Mutations in a minibinder designed against the type VI secretion system tube protein Hcp

The starting design is an 83-residue minibinder modelled with two helices and a strand against Hcp. All structures and binding effects described here are computed, and none has been measured.

Target sequence: MANDMFLKIDGIEGESLDSTHTNEIELLTLDWGMSQGASMHAGTGGGAGKVSVDDLVFTHSVDKASPILMQVCMSGKHIPKAVLTVRKAGEKPLEFYKVTMTDVMVTNVQPSGSNSGGGLIETVGLAFSKVKIEYQPQGADGSAKGGAIVTEYDIKANKKV

Starting design: SIDANRITAGELLPLLERALRKISPDLREQRRQLEKAAAVVREDAEADPDGLVDPVLALHSRFMMMVFAGLDLSYRMTLRRDQ

The predicted pose of the binder on its target:
């Protein structure tokens, strides 16, 4: 089953033609993680949180968002909100994963080309102060099963909301 | 790419149960969300304890266990459009 991944960034339009995610950035890959370890010096070890939330990293085909993402990265401009939506395709498409990021900064922009018949692909990193994560469990038939599992966390203040 | 931090339902469920024992009783809403995740994983484990948990559910579960119950965990998720 294929995943459709869309990213809506306030003030920055991509080129999605999807009827419910028009002009969002279509993502090719998404990489995100979190950890606790020796490098976590802003965590709860001294009274602050123990979790290090990595930048959210994605790839997309270079599109009209690309020059704006570059400008924002160079300037360090704060973006109020970004929303990642992941949708499973199939007989009954389901938006099963949503990540709402607040107080967003573009931390990295790396365009690259390929000789294998593609245009440029761009890797982008996002950091954010607050996150809301929504996951919709699925039944055996691929439909929504029960209510969404929702978590909010203020990363900058290292506390749950 | 490689999803090296994949976890089976049989592996994840005991971690969620430990987190539910450790979480402060004052964190009622957070406990409720953690309980929802445990219920889903418990059903998966009953069906096939060696089955891999959906990587998104595994990431979200680990996030909740780390931030609500203080478990020392880590996880990294990679999703691709055509996978």

The binder's strand pairs with the target's edge strand, using backbone hydrogen bonds from Y75, M77 and L79 to target M34, W32 and L30. Binder helix 3 covers a largely hydrophobic surface that includes target W32, M34, I133, Y135 and Y153, while helix 2 reaches target P137 and the stretch from K145 to V150. Each candidate is made from, and compared with, the best design so far, called the template. Mutations always refer to binder residues.

Candidate 1. F63->R is a poorer predicted binder than the template. F63, on helix 3, sits among target M34, I133, T151 and Y153, whereas the arginine variant cannot be placed with confidence. A charged group is probably ill suited to this mostly nonpolar site, and the mutation is dropped.

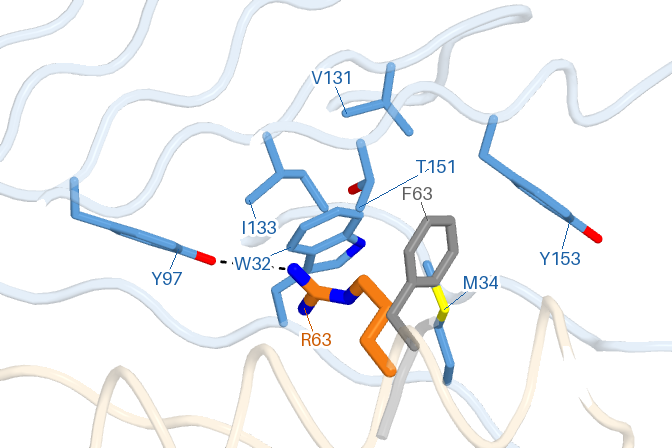
F63->R near target M34, I133, T151 and Y153, with the old side chain in gray, the new one in orange and target residues in blue. In every panel, a dashed line is a polar contact in that particular model; some don't hold up in repeat predictions, and the text doesn't count them.

Candidate 2. Q33->H leaves predicted affinity about the same. On helix 2, histidine preserves the glutamine's contact with target V150 and its hydrogen bond to that residue's backbone, and also touches I149. Either polar side chain appears able to do this job. The template keeps Q33.

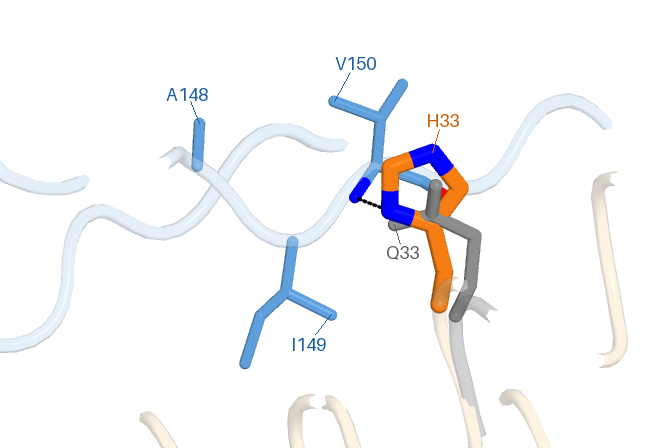
Q33->H beside target A148, I149 and V150.

Candidate 3. Y75->V is predicted to bind better. This strand position keeps its backbone pairing with target M34, and valine adds side-chain contact with it. Nearby, binder G70 gains a backbone hydrogen bond to target Q36, although binder R76 loses contact with target D31. Valine is β-branched and favors extended backbones, so it may steady the paired strand. This candidate becomes the template.

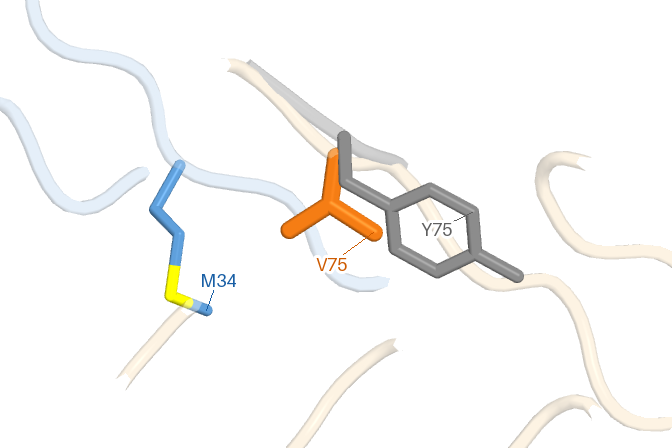
Y75->V beside target M34.

Candidate 4. S74->K scores level with the template. Both side chains rest against target S35 from the binder's strand, and the added charge finds no partner on the target. S74 is retained.

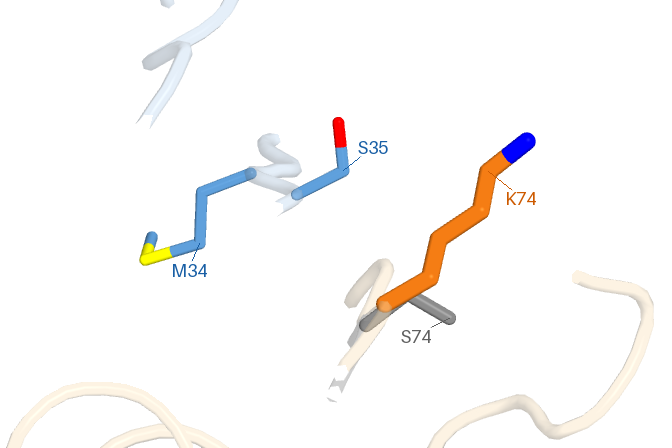
S74->K beside target M34 and S35.

Candidate 5. Q30->L is expected to reduce affinity. In the current template, Q30 on helix 2 hydrogen-bonds to the backbone of V161, the target's last residue. Leucine only leans against target K160, and the bond from binder G70 to target Q36 also disappears. The polar amide seems more useful here than a nonpolar contact, and Q30 stays.

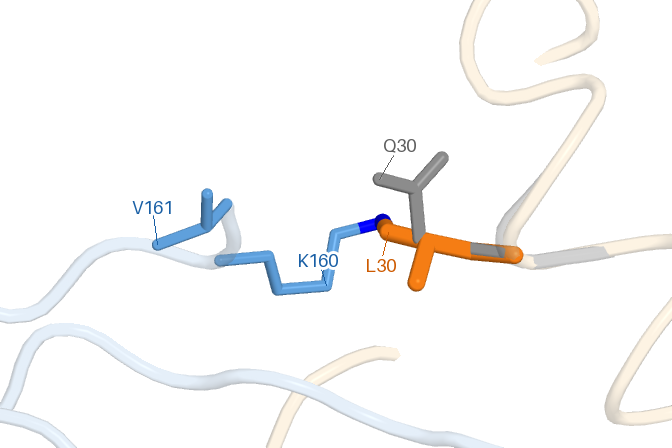
Q30->L near target K160 and V161.

Candidate 6. V75->S scores far below the template. Valine pairs with and touches target M34, but the serine variant has no reliable modelled position. Serine could make the same backbone bonds, so the likely deficit is its weaker strand preference and lack of nonpolar bulk, both of which tyrosine and valine supply. V75 is kept.

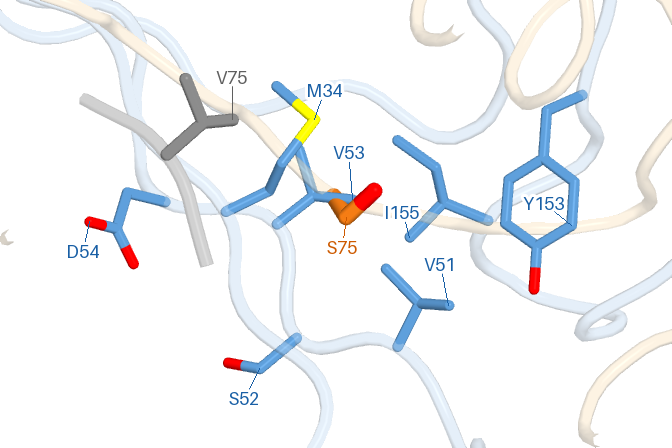
V75->S, laid onto the earlier design's pose, near target M34, V51, V53 and Y153.

Candidate 7. With M64->H, predicted affinity is much lower. The methionine on helix 3 lies against target I149 and T151, while with histidine the binding mode becomes uncertain. A rigid, polar ring may fit poorly where a flexible, nonpolar chain settles easily. The template is unchanged.

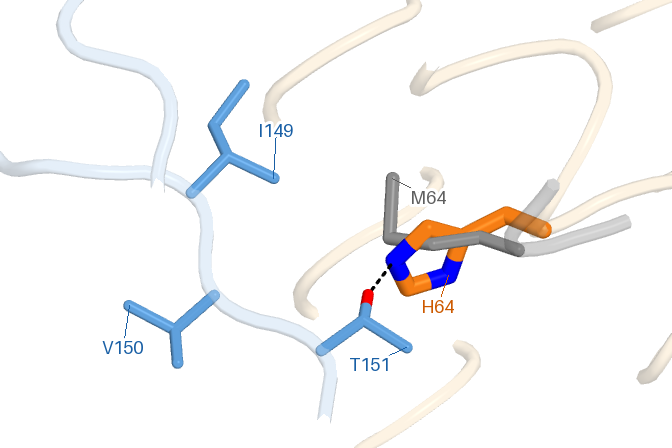
M64->H beside target I149, V150 and T151.

Candidate 8. Q30->Y and E43->Y together give a much poorer predicted binder. These helix 2 mutations replace the glutamine bonded to the backbone of target V161 and the glutamate that forms a salt bridge with target K145. No dependable model of the complex results. Losing these polar links is a plausible cause, but the blame cannot be divided, and neither mutation is kept.

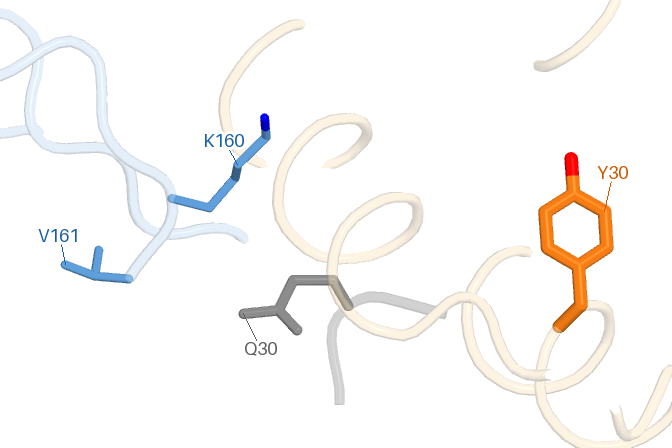
Q30->Y, laid onto the earlier design's pose, near target K160 and V161.

Candidate 9. V67->I is predicted to bind about as well as the template. Isoleucine on helix 3 touches target V51 and Y153 just as valine does, and a backbone hydrogen bond to target K160 appears. The site seems to accept an extra carbon without rewarding it, so V67 remains.

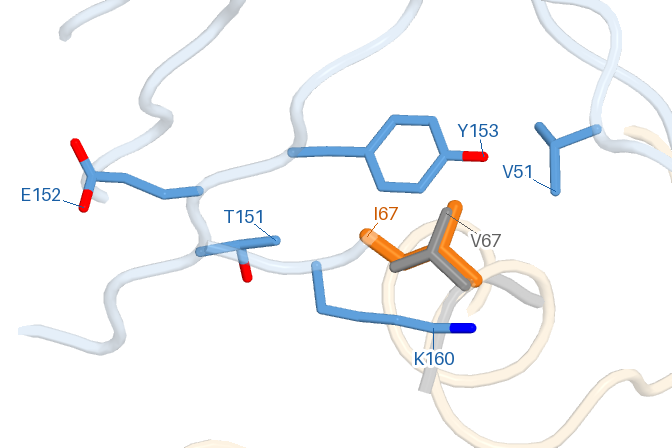
V67->I near target V51, Y153 and K160.

Candidate 10. F68->T makes little difference to predicted affinity. The phenylalanine on helix 3 contacts target T151 and K160, whereas threonine only grazes target A48. Binder H60 shifts as well, losing packing against target T151 and gaining a hydrogen bond to the I149 backbone. The ring at position 68 appears dispensable, but without a gain the template stands.

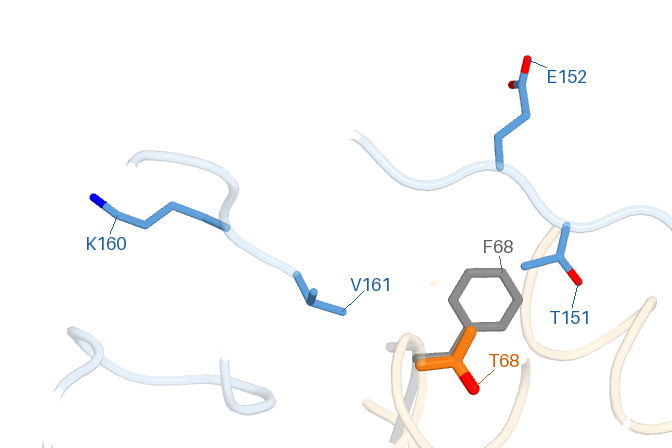
F68->T near target T151, E152, K160 and V161.

Candidate 11. R81->K scores far above the template. In the loop after the binder's strand, arginine forms a salt bridge with target E26 and both touches and pairs with L28. Lysine keeps the L28 interactions, takes target D4 as its salt-bridge partner and adds backbone pairing with N3. Binder L59 also gains contact with target M34. The charge is unchanged, so the benefit may come from a shape that better secures this end of the strand. K81 is carried forward.

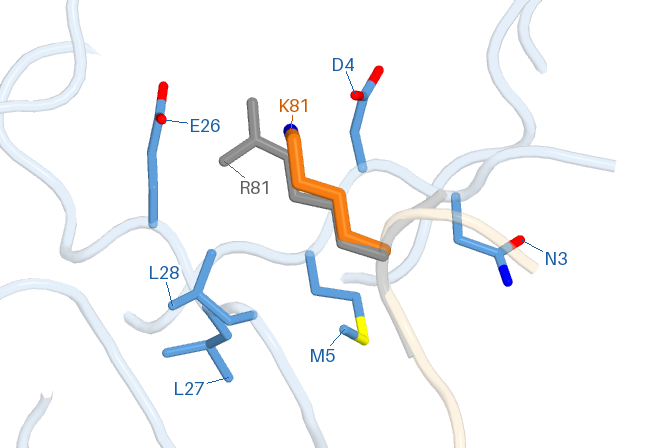
R81->K among target N3, D4, E26 and L28.

Candidate 12. R80->T is predicted to bind much worse. Both residues only brush target M5, L28 and T29 from the binder's strand, so direct contacts explain little. However, binder K81 loses its backbone pairing with target N3, and binder D54 its packing against target Y135. Arginine may therefore help indirectly by positioning its neighbor, and it is retained.

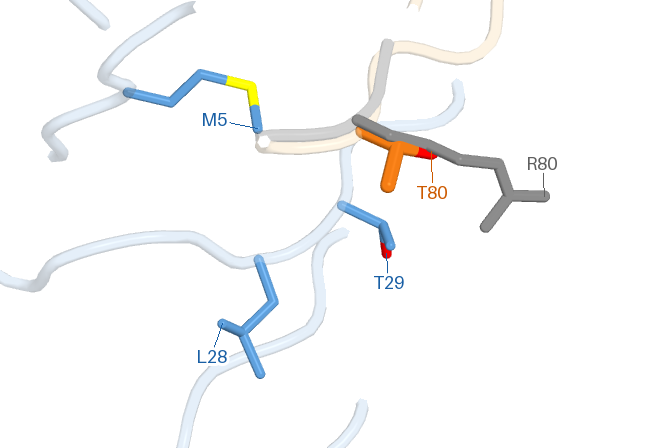
R80->T near target M5, L28 and T29.

Candidate 13. For F63->Y with F68->M, predicted affinity is far lower. On helix 3, Y63 keeps most of the phenylalanine's partners and reaches target V53, while both mutated positions lose target T151. Binder H60 moves away from target I149 and V150 toward W32 and Y97. Since position 68 tolerates threonine, the new hydroxyl in the nonpolar site at 63 is the likelier culprit, though neither mutation is tested alone. Both are dropped.

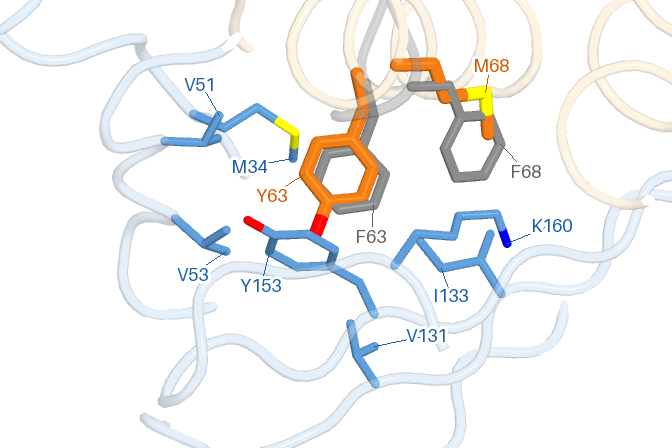
F63->Y and F68->M near target M34, V51, V53, I133, Y153 and K160.

Candidate 14. M66->I combined with V75->A is expected to reduce affinity sharply. In the template, M66 on helix 3 spans target M34, S35, Q36 and V51, and V75 also touches M34. The variant's placement is too uncertain to read contacts from. Isoleucine has less reach than methionine, and alanine, like serine, lacks valine's bulk and strand preference, so either mutation could be responsible. Neither is adopted.

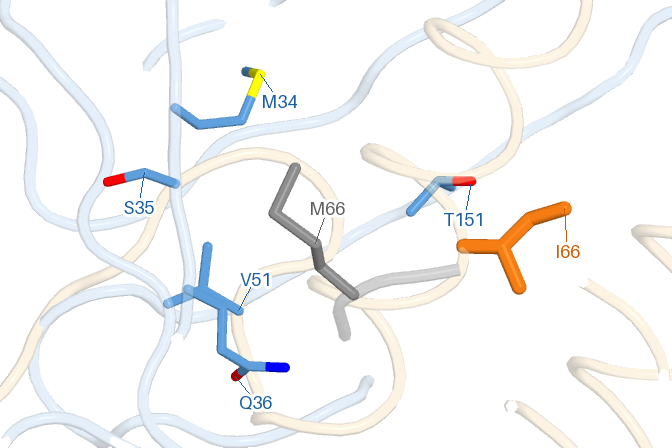
M66->I, laid onto the earlier design's pose, near target M34, S35, Q36 and V51.

Candidate 15. R62->L with L79->V yields a better predicted binder. Position 62 on helix 3 has no persistent target contact before or after. On the strand, V79 keeps both pairing and contact with target L30, and touches M5 instead of V86. A few interactions lapse elsewhere, including that of the binder's V75 side chain with target M34, so contacts do not readily explain the gain. Leucine may suit the helix and valine the strand, but their contributions cannot be separated. Both enter the template.

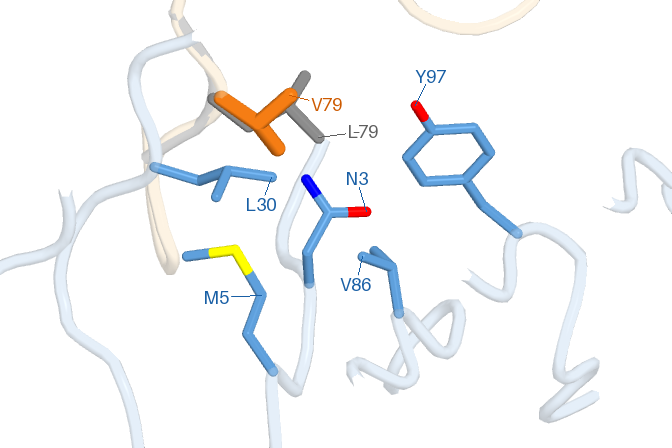
L79->V near target M5, L30 and V86.

Candidate 16. M77->F scores far below the template. The strand's backbone pairing with target W32 persists, and the ring adds contacts with L30, W32 and Y97. Meanwhile, binder V79 loses packing against target L30, and binder R76 against target G33. Despite the added contacts, the rigid ring may crowd the paired strands. M77 stays.

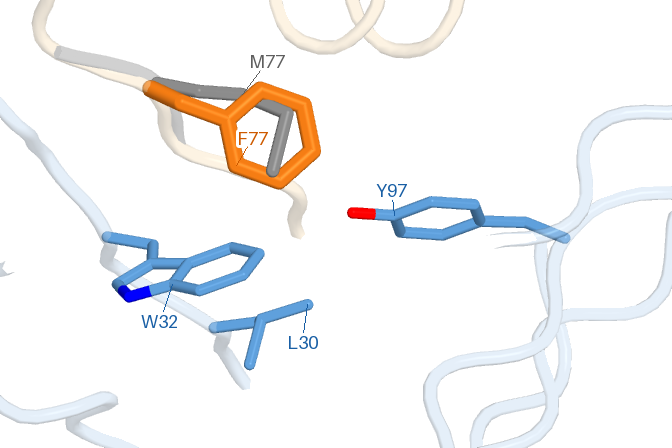
M77->F among target L30, W32 and Y97.

Candidate 17. Q33->I and H60->F together are predicted to bind much worse. On helix 2, I33 loses the hydrogen bond to the target V150 backbone and makes only glancing contact. On helix 3, F60 still meets target I133, I149, V150 and T151 but cannot make the histidine's hydrogen bond to T151. Binder K36 also loses its bond to the target A148 backbone. This stretch appears to need polar partners, although neither mutation is isolated. Both are discarded.

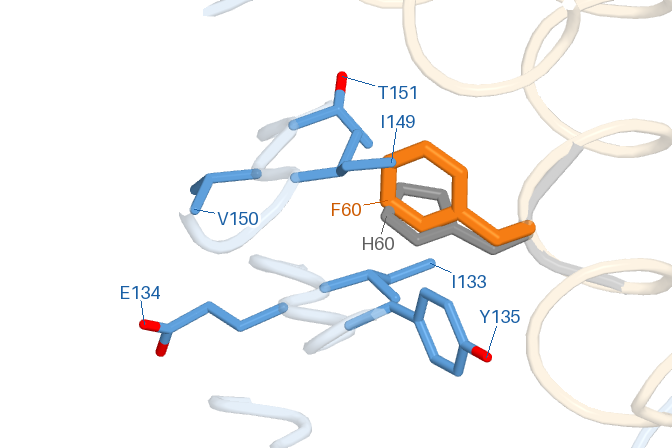
H60->F near target I133, I149, V150 and T151.

Candidate 18. L71->V leaves predicted affinity essentially unchanged. This loop residue hydrogen-bonds to target Q36 through its backbone in both designs, which probably explains why the side-chain swap matters little. L71 is retained.

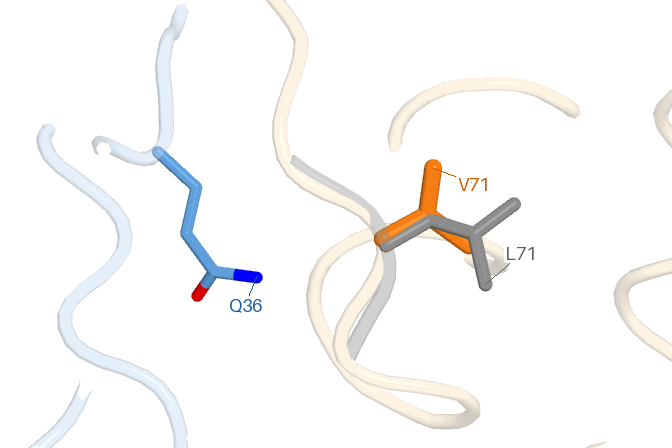
L71->V beside target Q36.

The best design overall is candidate 15, which carries R62->L, Y75->V, L79->V and R81->K. Its interface is modelled with confidence, and its predicted affinity is far higher than that of the starting design.

Final design: SIDANRITAGELLPLLERALRKISPDLREQRRQLEKAAAVVREDAEADPDGLVDPVLALHSLFMMMVFAGLDLSVRMTVRKDQ

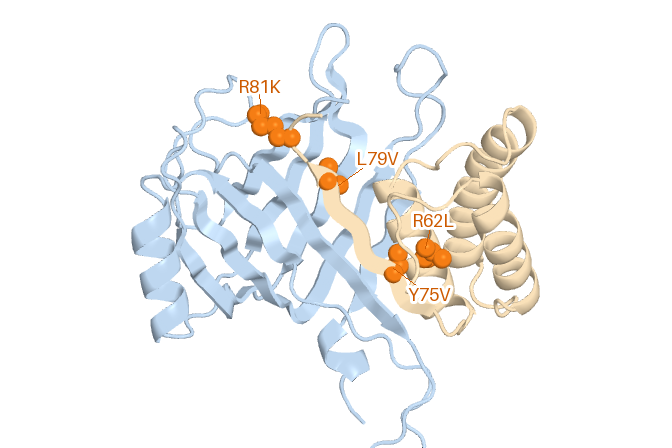
The final complex, with the target in pale blue, the binder in pale orange and side chains that differ from the start as orange spheres.

For this target, the predictions favor a binder strand paired along target L28 to Q36. Valine suits binder position 75, flexible methionine suits 77, and valine at 79 does well in combination with leucine at 62. At the strand's end, the models prefer arginine at 80 and lysine at 81, the latter close to target N3 and D4.

On helix 3, they favor nonpolar F63, M64 and M66, with valine or isoleucine at 67, covering target M34, V51, I133, I149 and Y153. The better-scoring designs also keep polar links: binder H60 to target T151, glutamine or histidine at 33 to the target V150 backbone, and binder E43 to target K145, along with glutamine at 30. The evidence for H60, E43 and M66 comes only from paired mutations. Binder positions 68, 71 and 74 tolerate the substitutions tried.

The predictions argue against charged or polar replacements at 63 and 64, very small side chains at 75, phenylalanine at 77, threonine at 80, and trading hydrogen-bonding side chains for hydrophobic ones along the target's C-terminal stretch.